# Side-chain swaps in a minibinder against an HSDR_N domain

The target was the N-terminal region (HSDR_N) of a type I restriction enzyme R protein from Parafilimonas, and the sequence used may represent a single domain.

Target sequence: MTWKEQLLKAREKYMLAKYAGCRDFGVPFPKPYSDKTKNELIRCVYDFLKFNGHQVNKINPQGQCRLEKIQLANEGTANIHAVISGKSVYIEVECKATCDRLRPEQLKEKLRIETSGGLYIIVTNMEGFINSYEQSFPISTLQTK

The starting design was a three-helix minibinder of 70 residues: NPLLDRRYHIFKGFLQANLENMTEEDFDEFEYMYEEYPNDTPEQREFRRRIRELIREFRRRHRRLMRRLQ

The predicted pose of the binder on its target:
Amino acid sequence: MTWKEQLLKAREKYMLAKYAGCRDFGVPFPKPYSDKTKNELIRCVYDFLKFNGHQVNKINPQGQCRLEKIQLANEGTANIHAVISGKSVYIEVECKATCDRLRPEQLKEKLRIETSGGLYIIVTNMEGFINSYEQSFPISTLQTK
Amino acid sequence: NPLLDRRYHIFKGFLQANLENMTEEDFDEFEYMYEEYPNDTPEQREFRRRIRELIREFRRRHRRLMRRLQ
């Protein structure tokens, strides 16, 4: 199953649980998901976590000025925060990254978060994100209680 | 296109059925789902535009409803 199929399946389950009368897919021709740009990948990750029932927030909300967005990026500040199985998870989206090494500011942020008991991950594409998610939160962990 | 017209009316019925229980976030999500997509045919582009207008109309109805329930 592709990452697009997994995301769309999660959306369908989420919508059927949330909305009355959604059984016949009353959402025709929605915009396709893409992980080709940073903003599109952020949406994919955010939606995936939301559709799977996790508390999730974007750290760079609508309305922040361009200068603040540049400064957050230079500091390695994550784009998304979620709570998954009781763990605080920070996700930095870095579309088109070609280096496996963290930048110095990302490493500093990772150490800060992980010494406090959280998890900091870099996401470069949606397939990679789902693999990291499943490794960090296997189905036995997600199904507790 | 008769298929798109049917789907439009199905979505309209869905919005009507869920109007009282929707939130501003829900309307934001639906507007995002129907944002313009560069690879749309002219027919699909027009359909998405019609759906976005419908979402905005139901957001207005929802806001009026919420004001009356205060």

The site centred on a target loop running from Cys22 to Pro32, which included the hydrophobic stretch Phe25, Val27, Pro28, Phe29 and Pro30. Helical residues flanked it, with Arg11, Tyr14, Met15, Lys18 and Tyr19 in one group and Glu40, Arg43, Tyr46, Asp47 and Lys50 in another. All structures and outcomes described here were computed, and none was tested by experiment. Each variant was made from, and compared with, the best design up to that point, called the reference.

## The target's loop and the binder's periphery

Arg7Phe, in binder helix 1, was predicted to be harmful. The arginine had rested against the target's Pro28, whereas the ring spread across Phe25, Gly26, Val27 and Pro28. Binder Tyr32 and Met33 also gained packing, but binder Tyr34 lost its hydrogen bond to the backbone of target Pro28. The added bulk may have covered the loop at the expense of a better placed polar contact, and the swap was dropped.

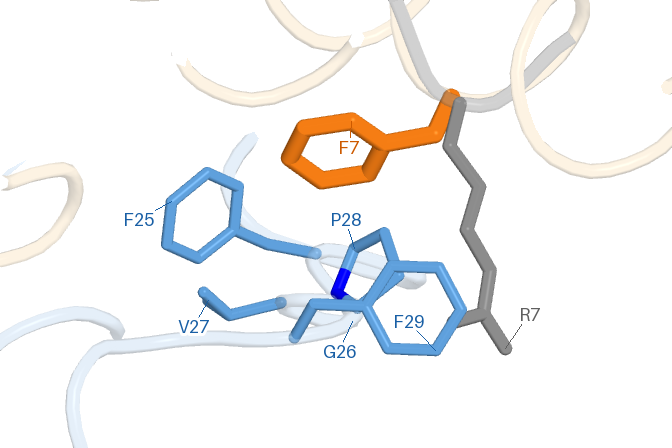
Arg7Phe beside target residues Phe25 to Phe29, with the old side chain in gray, the new one in orange and the target's residues in blue. In every panel, a dashed line is a polar contact in that particular model; only those that persist from model to model count as bonds in the text.

Arg64Ala, in helix 3, was predicted to be harmless. Neither side chain made a lasting contact with the target, which probably explains the indifference. The starting design remained the reference.

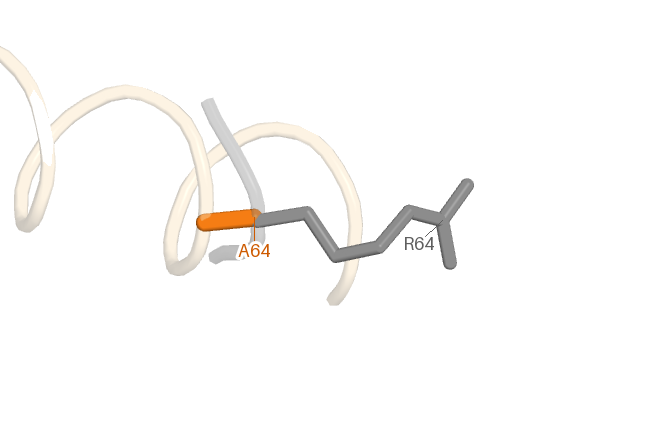
Arg64Ala, with no target residue near enough to be drawn.

The prediction for Tyr37Asp, in the loop after helix 2, was that it would be helpful. Both residues lay against the target's Pro32, so that contact did not require a ring. Binder Met33 gained packing on target Pro30, while binder Glu25 lost a hydrogen bond to target Tyr46. An acid may suit the neighbourhood of the target's Lys31, although these contacts did not clearly account for the gain. This variant became the reference.

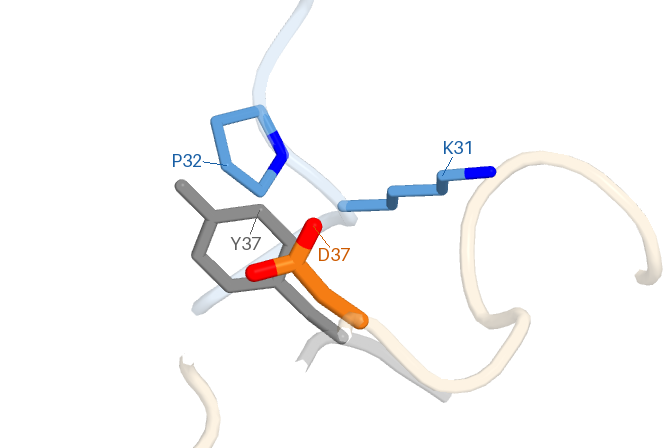
Tyr37Asp with the target's Lys31 and Pro32.

Arg7Gly was predicted to be helpful and was carried forward. The arginine's packing on target Pro28 dwindled to a marginal contact. Elsewhere, binder Glu29 formed a salt bridge with target Arg43, though it also approached the like-charged Asp47. Together with the phenylalanine result, this suggested that removing bulk at position 7 let the helices settle more favorably.

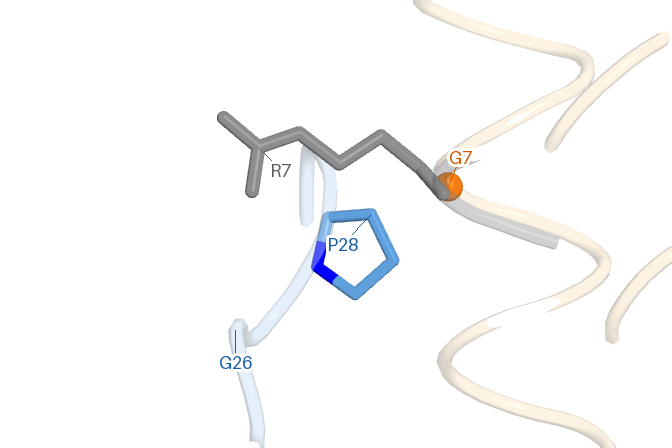
Arg7Gly with the target's Gly26 and Pro28.

Shortening an acid in the binder loop, Glu36Asp, was predicted to be harmless. Either residue only grazed the target's Lys31, and new packing between binder Phe14 and target Met15 brought no evident benefit. The swap was not kept.

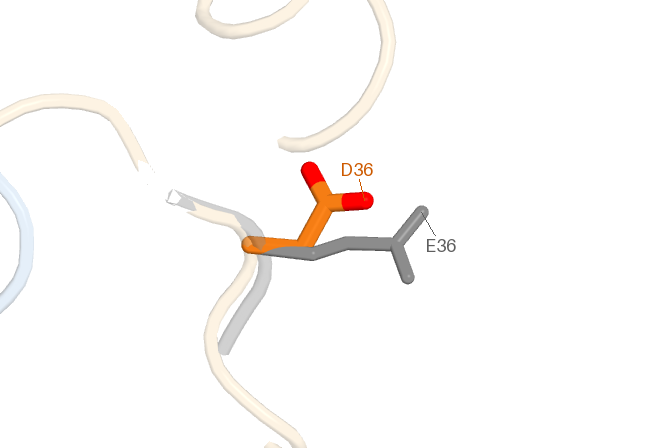
Glu36Asp, with no target residue within drawing range.

Leu3Gln, near the start of helix 1, was predicted to be neutral. Glutamine packed against the target's Phe29, which leucine had scarcely reached, but a partly polar contact at this edge apparently added little. The reference was unchanged.

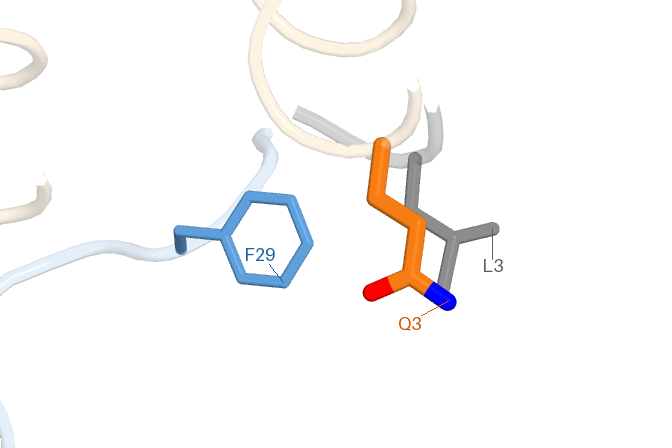
Leu3Gln beside the target's Phe29.

## The middle of helix 1

Phe14Tyr was predicted to be very harmful. The binder's phenylalanine had packed against target Tyr19, Cys22 and Phe25, but the tyrosine lost Phe25 and the pose shifted. Binder Phe11 left target Pro28, and binder Asn18 lost both its packing on target Tyr19 and its hydrogen bond to the Ala20 backbone. New polar contacts from binder Glu29 to the target's Tyr14, Lys18 and Tyr19 did not compensate. The hydroxyl was probably hard to accommodate in this largely nonpolar spot, and phenylalanine was retained.

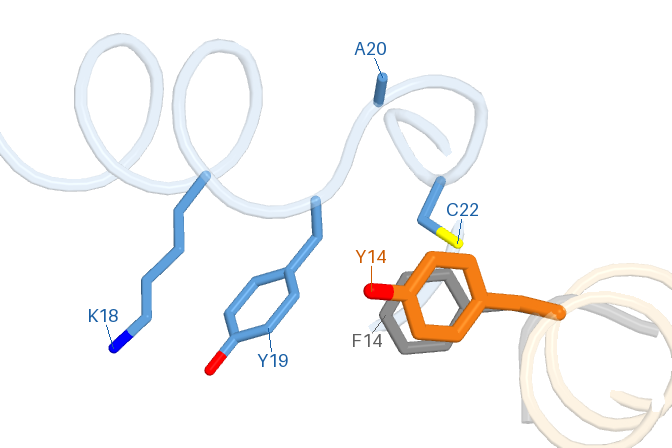
Phe14Tyr with target Lys18, Tyr19, Ala20 and Cys22, the old binder being laid onto the new pose.

For Phe11Arg, the predicted effect was severely harmful. The binder's ring had sat on target Phe25 and Pro28, and with arginine the complex could not be modelled reliably. A charge would plausibly be costly against this hydrophobic patch, though no specific new contacts could be trusted. The variant was discarded.

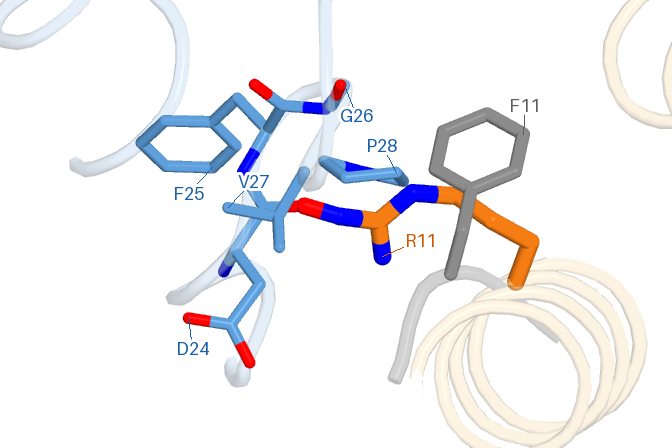
Phe11Arg with target residues Asp24 to Pro28.

Phe11Ile was predicted to be harmless. Isoleucine preserved the packing on target Phe25 and Pro28, while binder Leu3 and Ile10 gained contact with target Phe29 and Pro28, respectively. Binder Glu29 moved away from both the attraction of target Arg43 and the repulsion of Asp47. In this pose, a branched hydrophobic residue could apparently stand in for the ring, but it offered no advantage and Phe11 stayed.

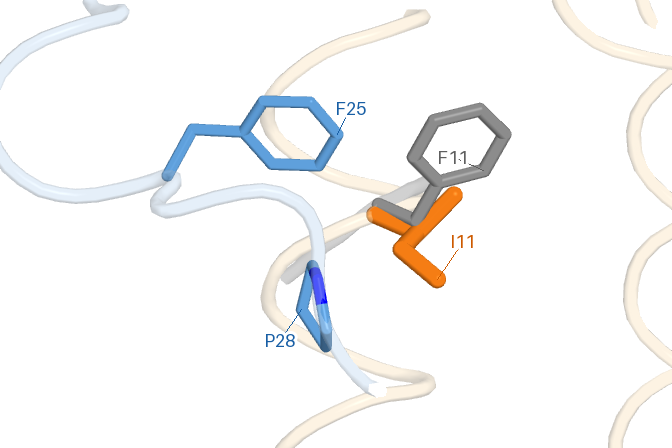
Phe11Ile against the target's Phe25 and Pro28.

## Helix 2 and the target's helices

Asp26Tyr was predicted to be very helpful. The aspartate had formed a salt bridge with target Lys18 and had both hydrogen-bonded to and packed on Tyr19. Tyrosine gave up the polar links and packed against both residues, as an aromatic ring can do with a lysine's aliphatic stem and another ring.

The pose shifted as well. Binder Phe14 and Asn18 left target Tyr19, and Asn18 lost its bond to the Ala20 backbone, while binder Ile10, Phe11 and Phe14 gained packing on target Pro28, Val27 and Asp24, respectively. The benefit therefore probably came from both the new ring and a closer fit of helix 1 along the loop. This variant became the reference.

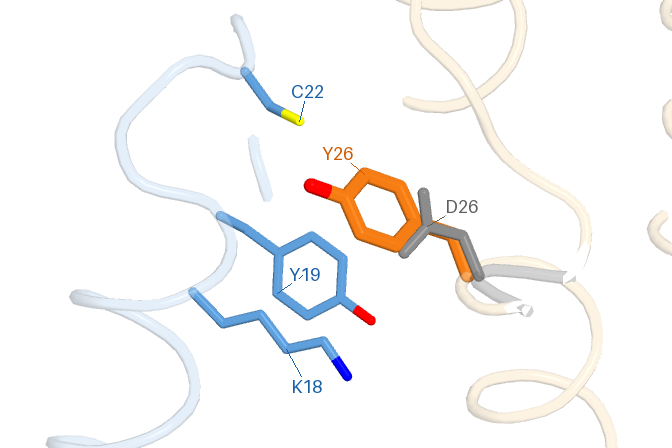
Asp26Tyr with target Lys18, Tyr19 and Cys22, the old binder being superposed on the new pose.

Phe30Tyr was predicted to be strongly harmful and was not adopted. The binder's phenylalanine had nestled among target Tyr19, Phe25 and Val27, whereas tyrosine packed on Met15 instead, as did binder Tyr26. The recently gained loop contacts of binder Ile10, Phe11 and Phe14 disappeared. As at position 14, a hydroxyl seemed ill suited to a hydrophobic cluster.

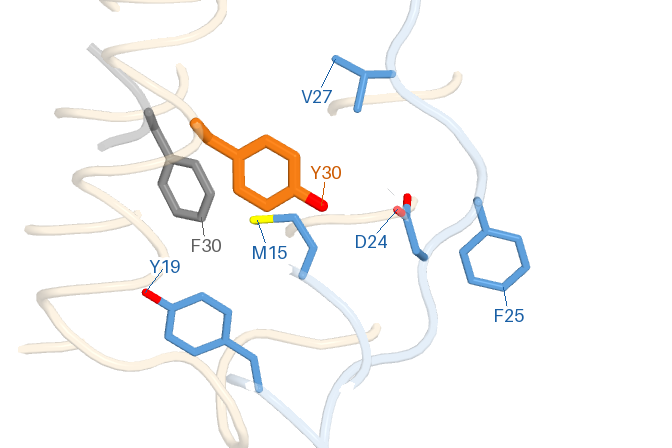
Phe30Tyr with target Met15, Tyr19, Asp24, Phe25 and Val27.

Removing a hydroxyl, in Tyr32Phe, was predicted to be highly harmful. The binder's tyrosine had packed on target Arg43 and Asp47, with a hydrogen bond to Asp47 and another, involving backbone, to Arg43. Phenylalanine kept only the packing on Arg43, and the same helix 1 contacts with the loop were lost. On this charged surface the hydroxyl probably helped to anchor the pose, and Tyr32 was retained.

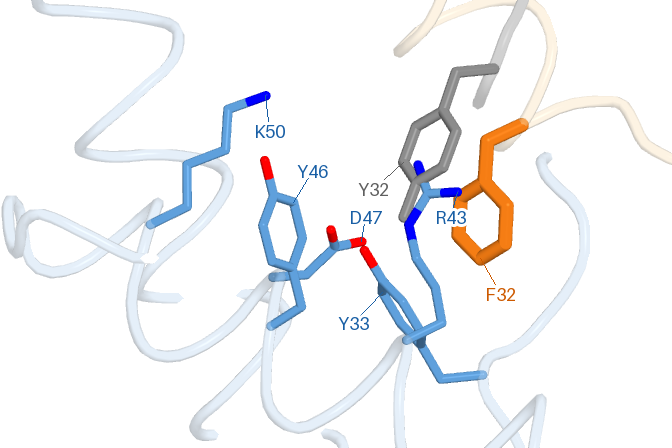
Tyr32Phe with target Tyr33, Arg43, Tyr46, Asp47 and Lys50.

## Binder positions along the target's loop

Phe11Leu was predicted to be very harmful. The binder's ring now lay on target Val27 and Pro28, but leucine only brushed Pro28. Binder Ile10 also left Pro28, and binder Asn18 lost its packing and backbone hydrogen bond at target Arg23. Gains on target Tyr19 and Met15 did not offset this, and the swap was rejected. Since isoleucine had been tolerated before the pose shifted, the contrast could reflect side-chain shape, a more demanding pose, or both.

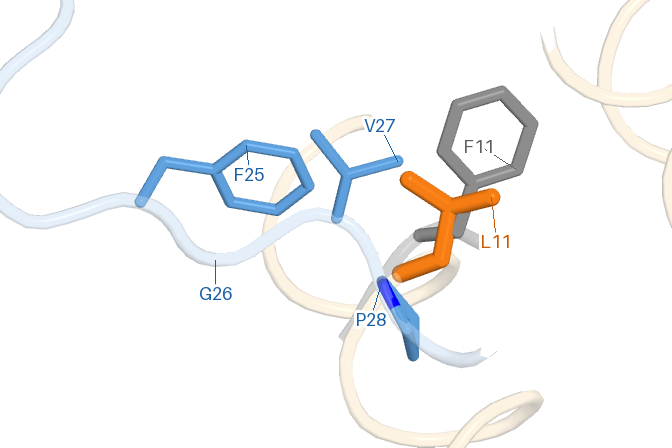
Phe11Leu with target residues Phe25 to Pro28.

Phe11Lys was likewise predicted to be severely harmful, leaving the reference in place. The ring that had covered target Val27 and Pro28 was gone, and no dependable pose emerged. With arginine, this suggested that a positive charge fitted the patch poorly in either arrangement.

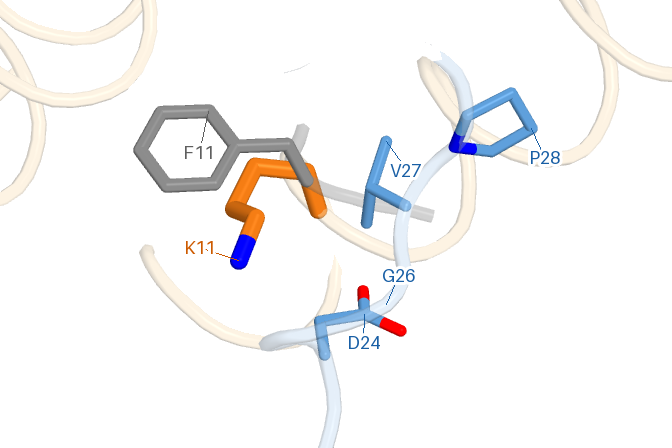
Phe11Lys with target Asp24, Gly26, Val27 and Pro28.

A strongly harmful effect was predicted for Asp37Asn. In the reference, the binder's aspartate packed on target Lys31 and Pro32 and formed a salt bridge with Lys31, despite lying near Glu40. Asparagine kept only the packing on Lys31, and binder Ile10, Phe14 and Asn18 lost contacts along the target's loop. Because the two side chains are similar in size, the charge was the likely asset, consistent with the earlier gain over tyrosine. Asp37 was kept.

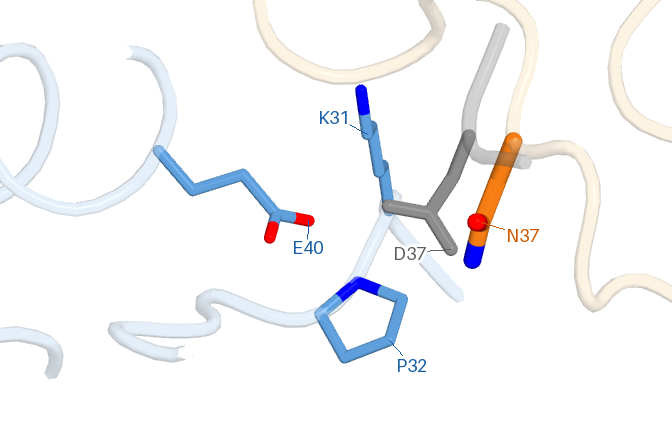
Asp37Asn with the target's Lys31, Pro32 and Glu40.

Ala17Gln, in helix 1, was predicted to be harmful. Like alanine, glutamine made only glancing contact with target Arg23 and Asp24. Binder Tyr26 gained a hydrogen bond to the backbone of target Lys18, but binder Ile10 lost target Pro28, and binder Phe11 and Phe30 lost Val27. The local contacts did not explain these distant losses, and the swap was not carried forward.

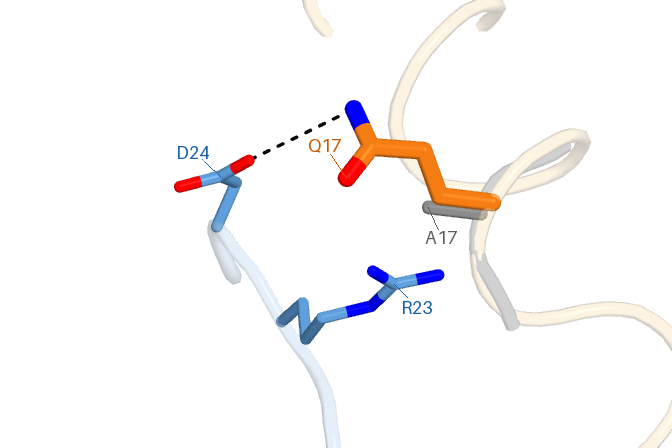
Ala17Gln beside the target's Arg23 and Asp24.

## The assembled interface

The best design overall was Arg7Gly/Asp26Tyr/Tyr37Asp. Its interface was modelled with confidence and was predicted to be far better than that of the starting design.

Final sequence: NPLLDRGYHIFKGFLQANLENMTEEYFDEFEYMYEEDPNDTPEQREFRRRIRELIREFRRRHRRLMRRLQ

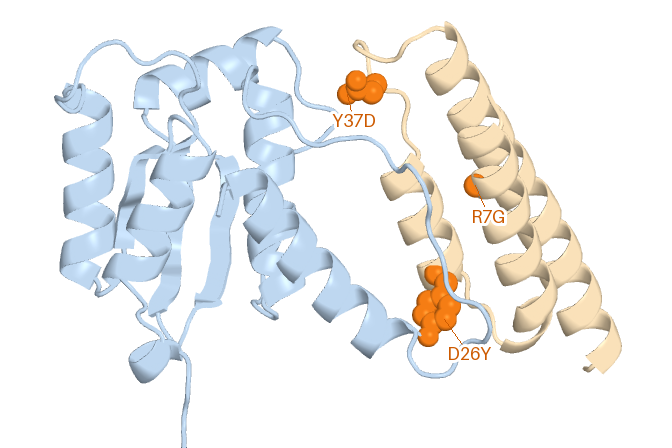
The whole final complex, with the target in pale blue, the binder in pale orange and the side chains that differ from the start as orange spheres.

## What the target wants from a binder

The predictions favored hydrophobic cover for the target's loop, supplied by binder Phe11 on Val27 and Pro28, Phe14 on Cys22, Asp24 and Phe25, and Phe30 on Tyr19, Phe25 and Val27. They preferred tyrosine to aspartate at binder position 26, against target Lys18 and Tyr19. They also favored specific polar partners, namely binder Tyr32 for target Asp47 and an aspartate at position 37 for target Lys31. Binder Glu29, Met33, Tyr34 and Arg48 made extensive contacts too, but were never swapped, so their requirements remained untested.

Small residues were favored at binder positions 7 and 17, whereas positions 3, 36 and 64 tolerated the swaps tried. The changes the predictions advised against were a hydroxyl on ring 14 or 30, a positive charge at 11, leucine at 11 in the final pose, and loss of the hydroxyl at 32 or the charge at 37.